The target is the bacterial 3-oxoacyl-[acyl-carrier-protein] reductase FabG.

Target sequence: MPKRALVTGANRGIGYGIAKGLLKEGLDVVIGARDASSGAEAAQQLQCGHIQLDVADLGSIERAIDDIGAIDVLVNNAGVLYEEPMLENPAHFEQSMQVMLHGPFHLIRRVAPSMAEKQYGRIVNVSSEWGSFAQGLEAPPGPYGVAKAALNALTLALARELPSSVKINAMCPGWVATEMGGSSAPLSVEQGADTAVWLATLDDDGPTGGFFQNRHHIGW

Starting minibinder sequence: SNNPNAGALVRIAIDMPDNLKGNVVVLIKIKVERQGKEETYYIIMKASAKDTDKEILAEALEEIKDTLKEKAGFTDEDVEMLGLSV

Predicted starting complex, target first:
């Protein structure tokens, strides 16, 4: 039986690229999207399942997981970005935390018990360099970096509580690197998604509790 | 030619989170390493949620090229030599 994956915020962007990569790896993929119609369009393009899922809404999470049932792979990719200075709009701070911290927490809470019972799970939290203390939190204004730093902390802390058979890791979308006179350097969502696909398909001896970019461990 | 940008290494990271209300906010981080120094440039870009990912990335590429020329001192020829594409 193929492994079953849920990818949140997967109607476009990095989440869509992750879903596509997991399908190429032979997984049974369900994409989640807050907007049901764009989710259905993306699922038709990918030829996979889809479900309406607003990760900021606990009722939506409960209904979605009840419908999907047991999953082997959870990719928490849903995100929002508010560019205004953080103190200017407390509702944007609250929404950022709901989407990028609370949502992943509640989804993990719902899926991790089954993963532990069957002794297999892969949880990938799509984070950002902008949430990295090792990189100095060089984020632009707004709550995005704070929410991603919190998601990093959640990842590390939960890795210590989950059995070794249930792996949980965070990642950043990958860097594109080029130099003068070098080879072609394409920008694509697939390149940004690659590390998440790798973390979602780890063998049993793969890492847990780590932060990765371009398949390499990076500092928090 | 004594080009100060010869051998420059350019790294680009793009965050493209799902967004609300018909637009997308894209964060772009550019690191330029040349002559033993590293400089970082940030772009916050708005795009229409009606645009495809490829169209949004094409718009981002133009912002990156403009930033390299306007802030990092790259010429048109320098940018072309980086081989960036969508």
């Amino acid at each position: 039986m193929p492994k079953r994956a849920l990818v949140t915020g997967a109607n476009r962007g990095i989440g869509y690229g992750i879903a596509k990569g997991l399908l190429k790896e032979g997984l049974d993929v369900v994409i989640g999207a807050r907007d049901a119609s764009s989710g259905a369009e993306a699922a038709q393009q990918l030829q996979c399942g889809h479900i309406q899922l607003d990760v900021a809404d606990l009722g939506s999470i409960e209904r979605a997981i009840d419908d999907i049932g047991a999953i082997d792979v959870l990719v928490n990719n849903a995100g929002v970005l508010y560019e205004e200075p953080m103190l200017e709009n407390p509702a944007h701070f609250e929404q950022s935390m709901q989407v990028m911290l609370h949502g992943p927490f509640h989804l993990i809470r719902r899926v991790a018990p089954s993963m532990a019972e069957k002794q297999y799970g892969r949880i990938v939290n799509v984070s950002s360099e902008w949430g990295s203390f090792a990189q100095g939190l060089e984020a632009p204004p707004g709550p995005y970096g704070v929410a991603k730093a919190a998601l990093n902390a959640l990842t590390l802390a939960l890795a210590r509580e989950l059995p070794s058979s249930v792996k949980i890791n965070a990642m950043c979308p990958g860097w594109v690197a080029t130099e003068m006179g070098g080879s072609s350097a394409p920008l694509s969502v697939e390149q940004g998604a690659d590390t998440a696909v790798w973390l979602a398909t780890l063998d049993d001896d793969g890492p847990t509790g780590g932060f990765f970019q371009n398949r390499h461990h990076i500092g928090w | 030619s004594n080009n100060p940008n010869a051998g420059a290494l350019v790294r680009i990271a793009i965050d493209m989170p799902d967004n609300l209300k018909g637009n997308v906010v894209v964060l772009i981080k550019i690191k330029v390493e040349r002559q033993g120094k590293e400089e970082t440039y940030y772009i916050i870009m708005k795009a229409s949620a009606k645009d495809t990912d490829k169209e949004i990335l094409a718009e981002a590429l133009e912002e990156i090229k403009d930033t390299l020329k306007e802030k990092a001192g790259f010429t048109d020829e320098d940018v072309e030599m980086l081989g960036l594409s969508v």

All structures and binding outcomes described here are computed rather than measured.

The first trial combines D18E, in the binder's first strand, with the loop mutation T52S. Asp18 makes a backbone hydrogen bond with target Gly79, while Thr52 has no stable contact. The variant is predicted to bind more tightly than the starting design and becomes the working design. Glu18 pairs its backbone with target Leu81 instead, and Ser52 grazes target Arg12. The shifted pairing may help, although neither mutation is tested alone.

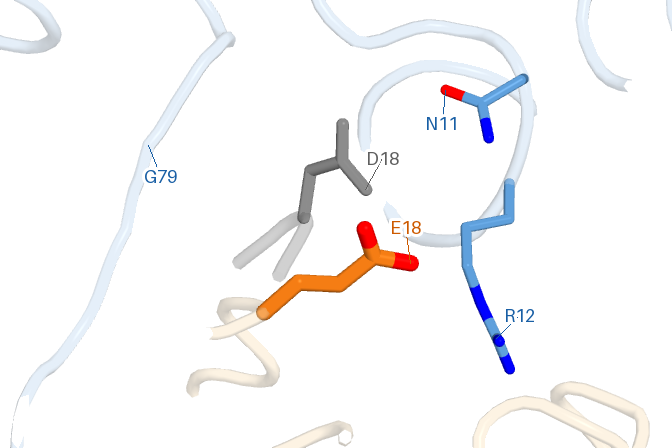
D18E beside target Asn11, Arg12 and Gly79, with the old side chain gray, the new one orange and target residues blue. In every panel, a dashed line is a polar contact in that particular model; some don't hold up in repeat predictions, and the text doesn't count them.

The next trial makes A13W in the first strand and L61Q in the first helix, where the original residues touch target Trp175 and Leu187, respectively. Following these mutations, the complex shows impaired predicted binding. Trp13 reaches target Glu129, Trp130, Trp175 and Gln213, and Gln61 still meets target Leu187. Binder Lys31 loses target Trp175, which suggests crowding by the indole, and a polar glutamine may also suit its leucine neighbour poorly.

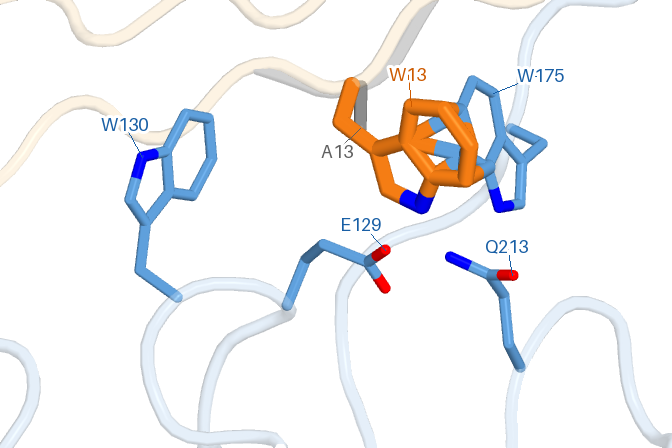
A13W with target Glu129, Trp130, Trp175 and Gln213.

I12Y and E18Y replace first-strand residues whose backbones pair with target Val176 and Leu81. When they are tried, modelled binding drops. Both pairings survive, with Tyr12 resting against target Val176 and Leu187, and Tyr18 against target Arg12. However, binder Leu61 loses target Leu187 and binder Gly83 loses its bond to target Ala185, so the added bulk may displace neighbouring contacts.

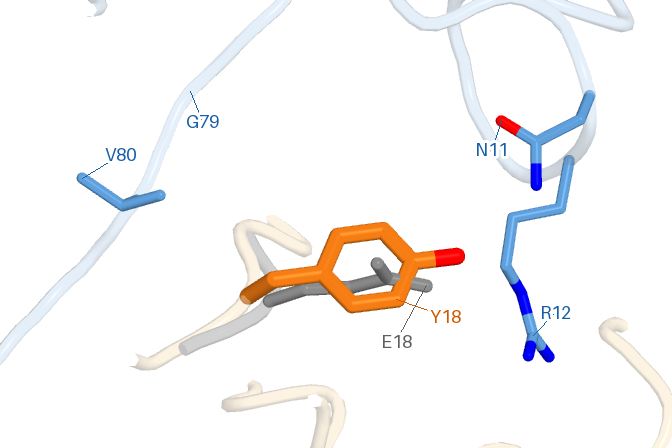
E18Y with target Asn11, Arg12, Gly79 and Val80.

V10D alters a first-strand valine whose backbone pairs with target Thr178, and I64Q a first-helix isoleucine in light contact with target Leu187. Applied to the working design, the pair strongly disfavors predicted binding. The variant cannot be placed reliably on the target, so its contacts are unknown. Replacing two hydrophobic side chains with polar ones may destabilize the binder's fold.

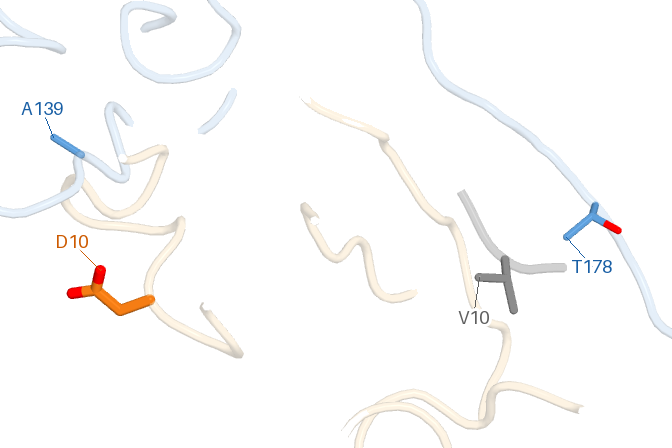
V10D, laid onto the working design's pose, with target Ala139 and Thr178.

A13V and D15T both fall in the first strand, where Ala13 touches target Trp175, and Asp15 hydrogen-bonds to target Ser128 and Tyr144 while contacting Trp130. The variant's predicted affinity is lower than that of the working design. Val13 adds contact with target Glu129, but Thr15 merely rests against target Tyr144, without either hydrogen bond. Loss of the carboxylate, a good partner for two hydroxyl groups, is the likely cost.

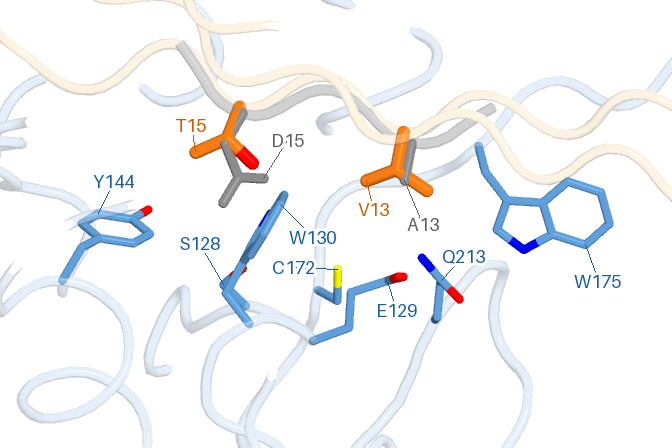
D15T and A13V with target Ser128, Glu129, Trp130, Tyr144 and Trp175.

I28F changes a second-strand residue that skims target Trp130, and D78Y a second-helix residue lying against target Met180. The resulting complex is predicted to be weaker than that of the working design. Both aromatic replacements keep those contacts, but backbone bonds disappear between binder Ala8 and target Met180 and between binder Glu18 and target Leu81. The larger rings may push the binder slightly out of alignment.

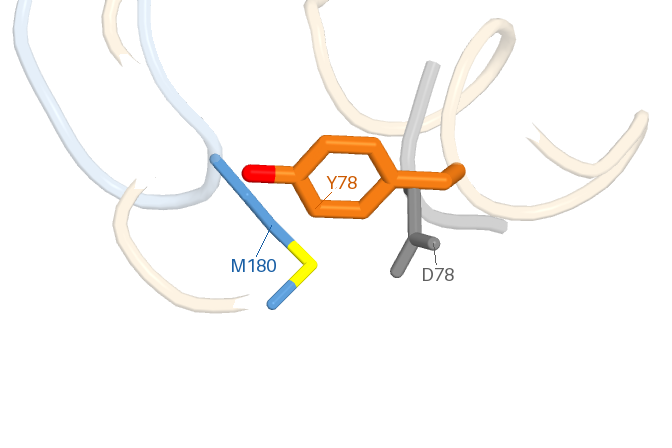
D78Y with target Met180.

The next trial combines A13L and P17R in the first strand with Y42K in the third. Ala13 touches target Trp175; Pro17 lies against target Val80, Leu81 and Tyr144; and Tyr42 contacts target Trp130 and hydrogen-bonds to Glu138. With these mutations, the complex shows improved predicted binding, and all three enter the working design. Leu13 spreads across target Glu129, Pro173, Gly174 and Trp175. Arg17 keeps the proline's contacts and hydrogen-bonds to target Asn77, despite the nearby positive charge of target Lys148. Lys42 forms a salt bridge with target Glu138. Fuller packing and new polar pairs could each contribute.

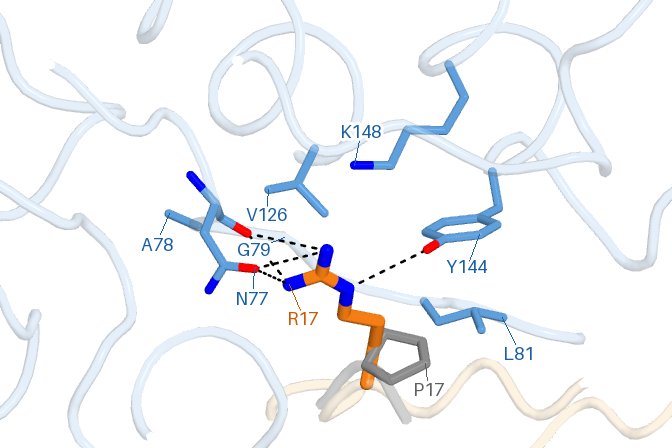
P17R with target Asn77, Gly79, Leu81, Tyr144 and Lys148.

I14V, R17E and E18D all lie in the first strand. Ile14 contacts target Leu187, Arg17 bonds to target Asn77, and Glu18 now forms a salt bridge with target Arg12. When they are tried, modelled binding holds about steady, and the working design is retained. Val14 and Asp18 lose those contacts, while Glu17 hydrogen-bonds to target Tyr144 instead of Asn77. Relief of the repulsion from target Lys148 may offset the losses.

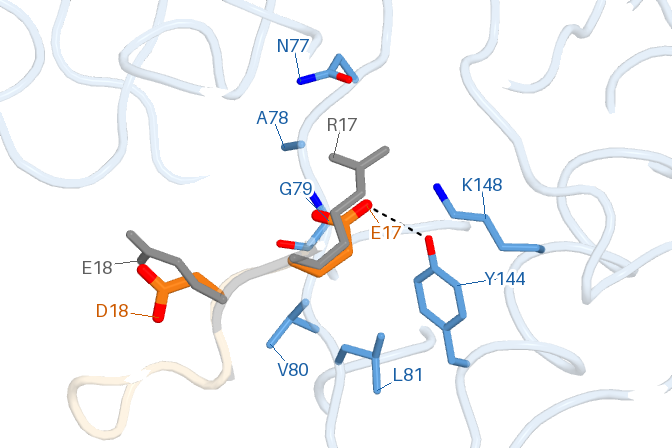
R17E and E18D with target Asn77, Gly79, Leu81, Tyr144 and Lys148.

D15E lengthens the first-strand acid that bonds to target Ser128 and Tyr144, while L20G removes a loop side chain touching target Val80 and Gln95. Applied to the working design, the pair favors predicted binding and is carried forward. Glu15 keeps both hydrogen bonds, adds one to the backbone of target Glu129, and contacts target Trp130 and Pro173. Gly20 only brushes target Val80, but binder Asn19 gains a hydrogen bond to target Glu83. Longer reach, a freer loop, or both may be responsible.

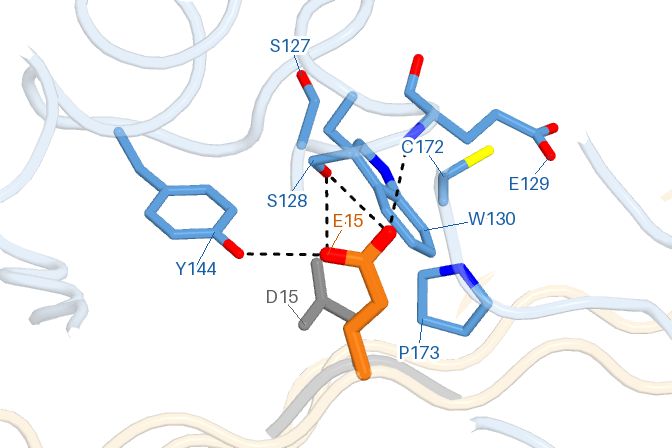
D15E with target Ser128, Glu129, Trp130, Tyr144 and Pro173.

E15D shortens that acid again, alongside D53E and L61P in the first helix. Asp53 forms a salt bridge with target Arg12 and bonds to the backbone of target Gly13, while Leu61 touches target Leu187. The variant's computed affinity is far lower than the working design's. Asp15 still bonds to target Ser128 and Tyr144, but Glu53 loses both of Asp53's polar partners and approaches the like-charged target Glu190. Pro61 still meets target Leu187, yet proline lacks the amide hydrogen that a helix needs. The helix mutations are therefore the likelier causes.

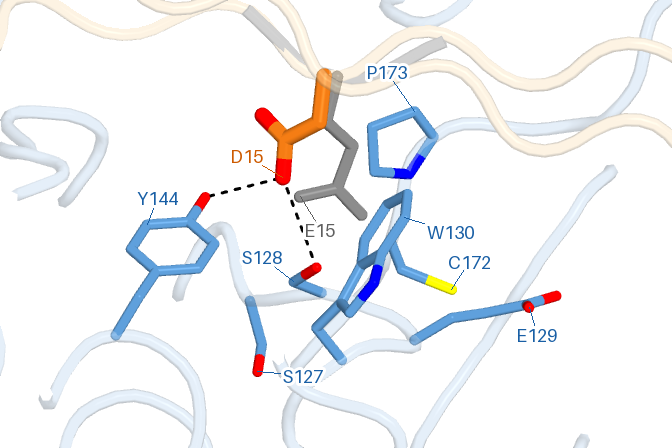
E15D with target Ser128, Glu129, Trp130, Tyr144 and Pro173.

I12L alters the first-strand residue paired with target Val176, and M81R a second-helix residue that touches target Met180 and pairs with Gly181. The variant is expected to bind about as tightly as the working design, which stays in place. Both new residues preserve these contacts, probably because the hydrogen bonds use the backbone and arginine's aliphatic stem can stand in for methionine.

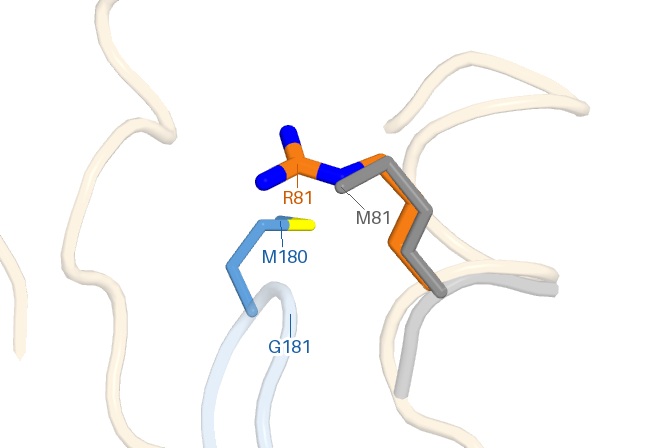
M81R with target Met180 and Gly181.

L27W enlarges a second-strand leucine nestled among target Leu81, Trp130, Pro140 and Tyr144, while K42Y replaces the lysine paired with target Glu138. Following these mutations, predicted binding is impaired. Trp27 retains only target Trp130 and Pro140, and Tyr42 offers a hydrogen bond in place of the salt bridge. A poorly fitting indole or the lost charge pair could explain the decline.

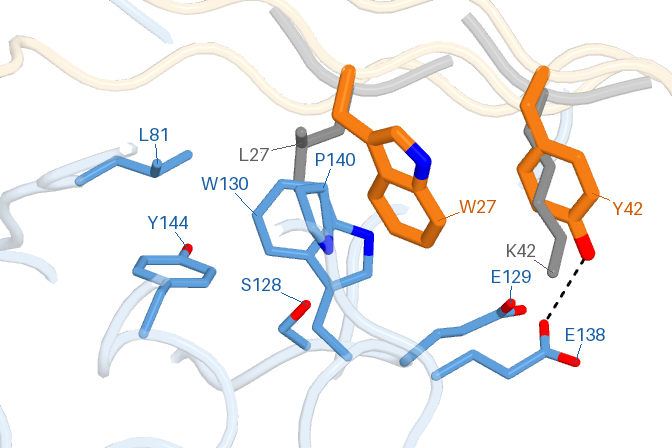
L27W and K42Y with target Leu81, Trp130, Glu138, Pro140 and Tyr144.

Another trial joins N5R, E15D and D78L. Loop residue Asn5 grazes target Met180, Asp78 lies against the same methionine, and Glu15 bonds to target Ser128, Glu129 and Tyr144. When these are tried, modelled binding holds roughly steady, and the working design is unchanged. Arg5 has no lasting contact, Leu78 still meets target Met180, and Asp15 keeps its bonds to the two hydroxyls but not to target Glu129. Either acid thus seems workable at position 15, unless the other mutations mask a loss.

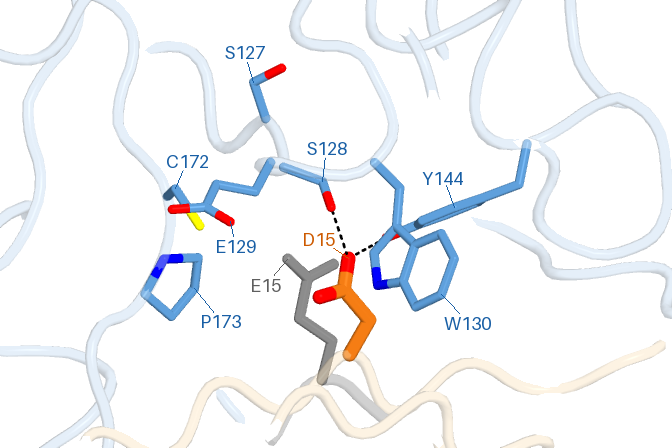
E15D with target Ser127, Ser128, Glu129, Trp130 and Tyr144.

V10T changes the first-strand valine paired with target Thr178, and V25L a second-strand valine touching target Leu81. Applied to the working design, they are predicted to disfavor binding. Leu25 extends to target Tyr82 and Glu83, but Thr10 loses its backbone pairing, as does binder Ala8 with target Met180. As with V10D, a more polar residue here may unsettle the strand, though neither mutation is tested alone.

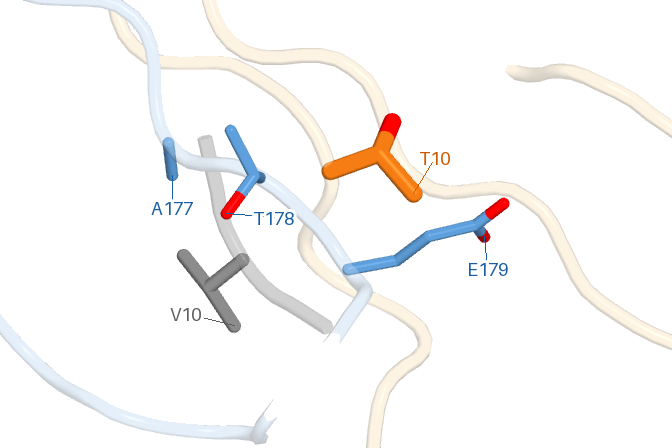
V10T with target Ala177, Thr178 and Glu179.

I14L alters the first-strand isoleucine resting on target Leu187, and I56P a first-helix isoleucine that skims target Arg12. The variant's predicted affinity is lower than that of the working design. Leu14 only brushes target Pro173, Pro56 makes no persistent contact, and binder Asp51 loses its hydrogen bond to target Arg12. Because I14V also gives up target Leu187 in a neutral trial, distortion of the helix by proline is the more plausible cause.

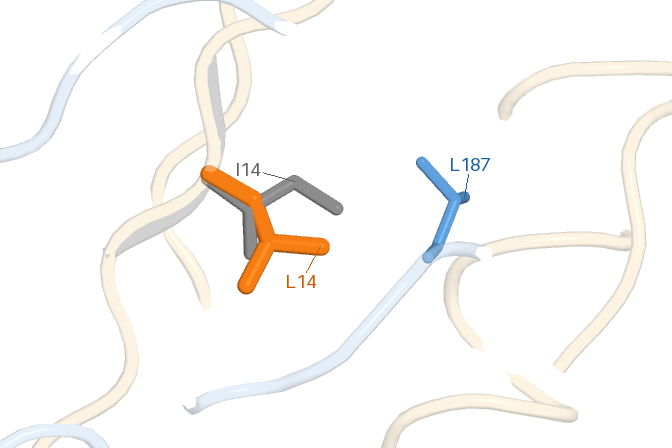
I14L with target Leu187.

The best design overall carries A13L, D15E, P17R, D18E, L20G, Y42K and T52S. It is predicted to bind far better than the starting design, and its interface is modelled with confidence.

Final sequence: SNNPNAGALVRILIEMRENGKGNVVVLIKIKVERQGKEETYKIIMKASAKDSDKEILAEALEEIKDTLKEKAGFTDEDVEMLGLSV

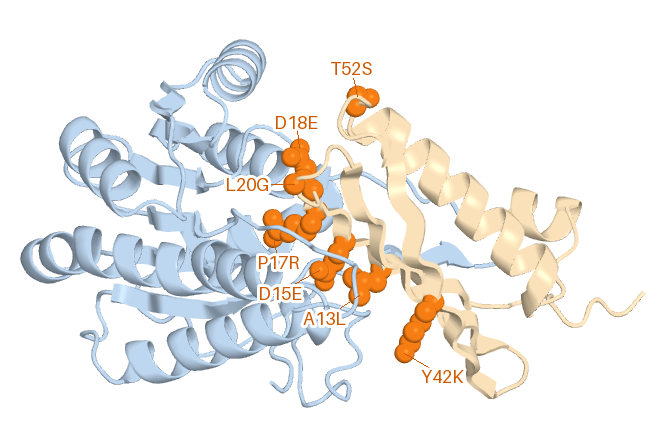
The final complex, with the target pale blue, the binder pale orange and side chains that differ from the start as orange spheres.

Against FabG, the predictions favor a binder anchored by backbone pairing. Positions 8, 10, 12 and 18 pair with target Met180, Thr178, Val176 and Leu81, respectively, and positions 81, 83 and 85 follow the target loop from Gly181 to Leu187. They also favor an acid at 15 for target Ser128 and Tyr144, aspartate at 53 and glutamate at 18 for target Arg12, and lysine at 42 for target Glu138. Position 17 appears to accept a long, hydrogen-bonding side chain of either charge.

The preferred hydrophobic residues are of moderate size: valine at 10, leucine at 13 against target Trp175, leucine at 27 beside target Trp130, and leucine at 61 against target Leu187. The predictions argue against proline in the first helix, polar replacements at 10, 61 and 64, and large aromatic residues at 12, 13, 18, 27, 28 and 78. Since every trial combines mutations, each preference for a single position remains an inference.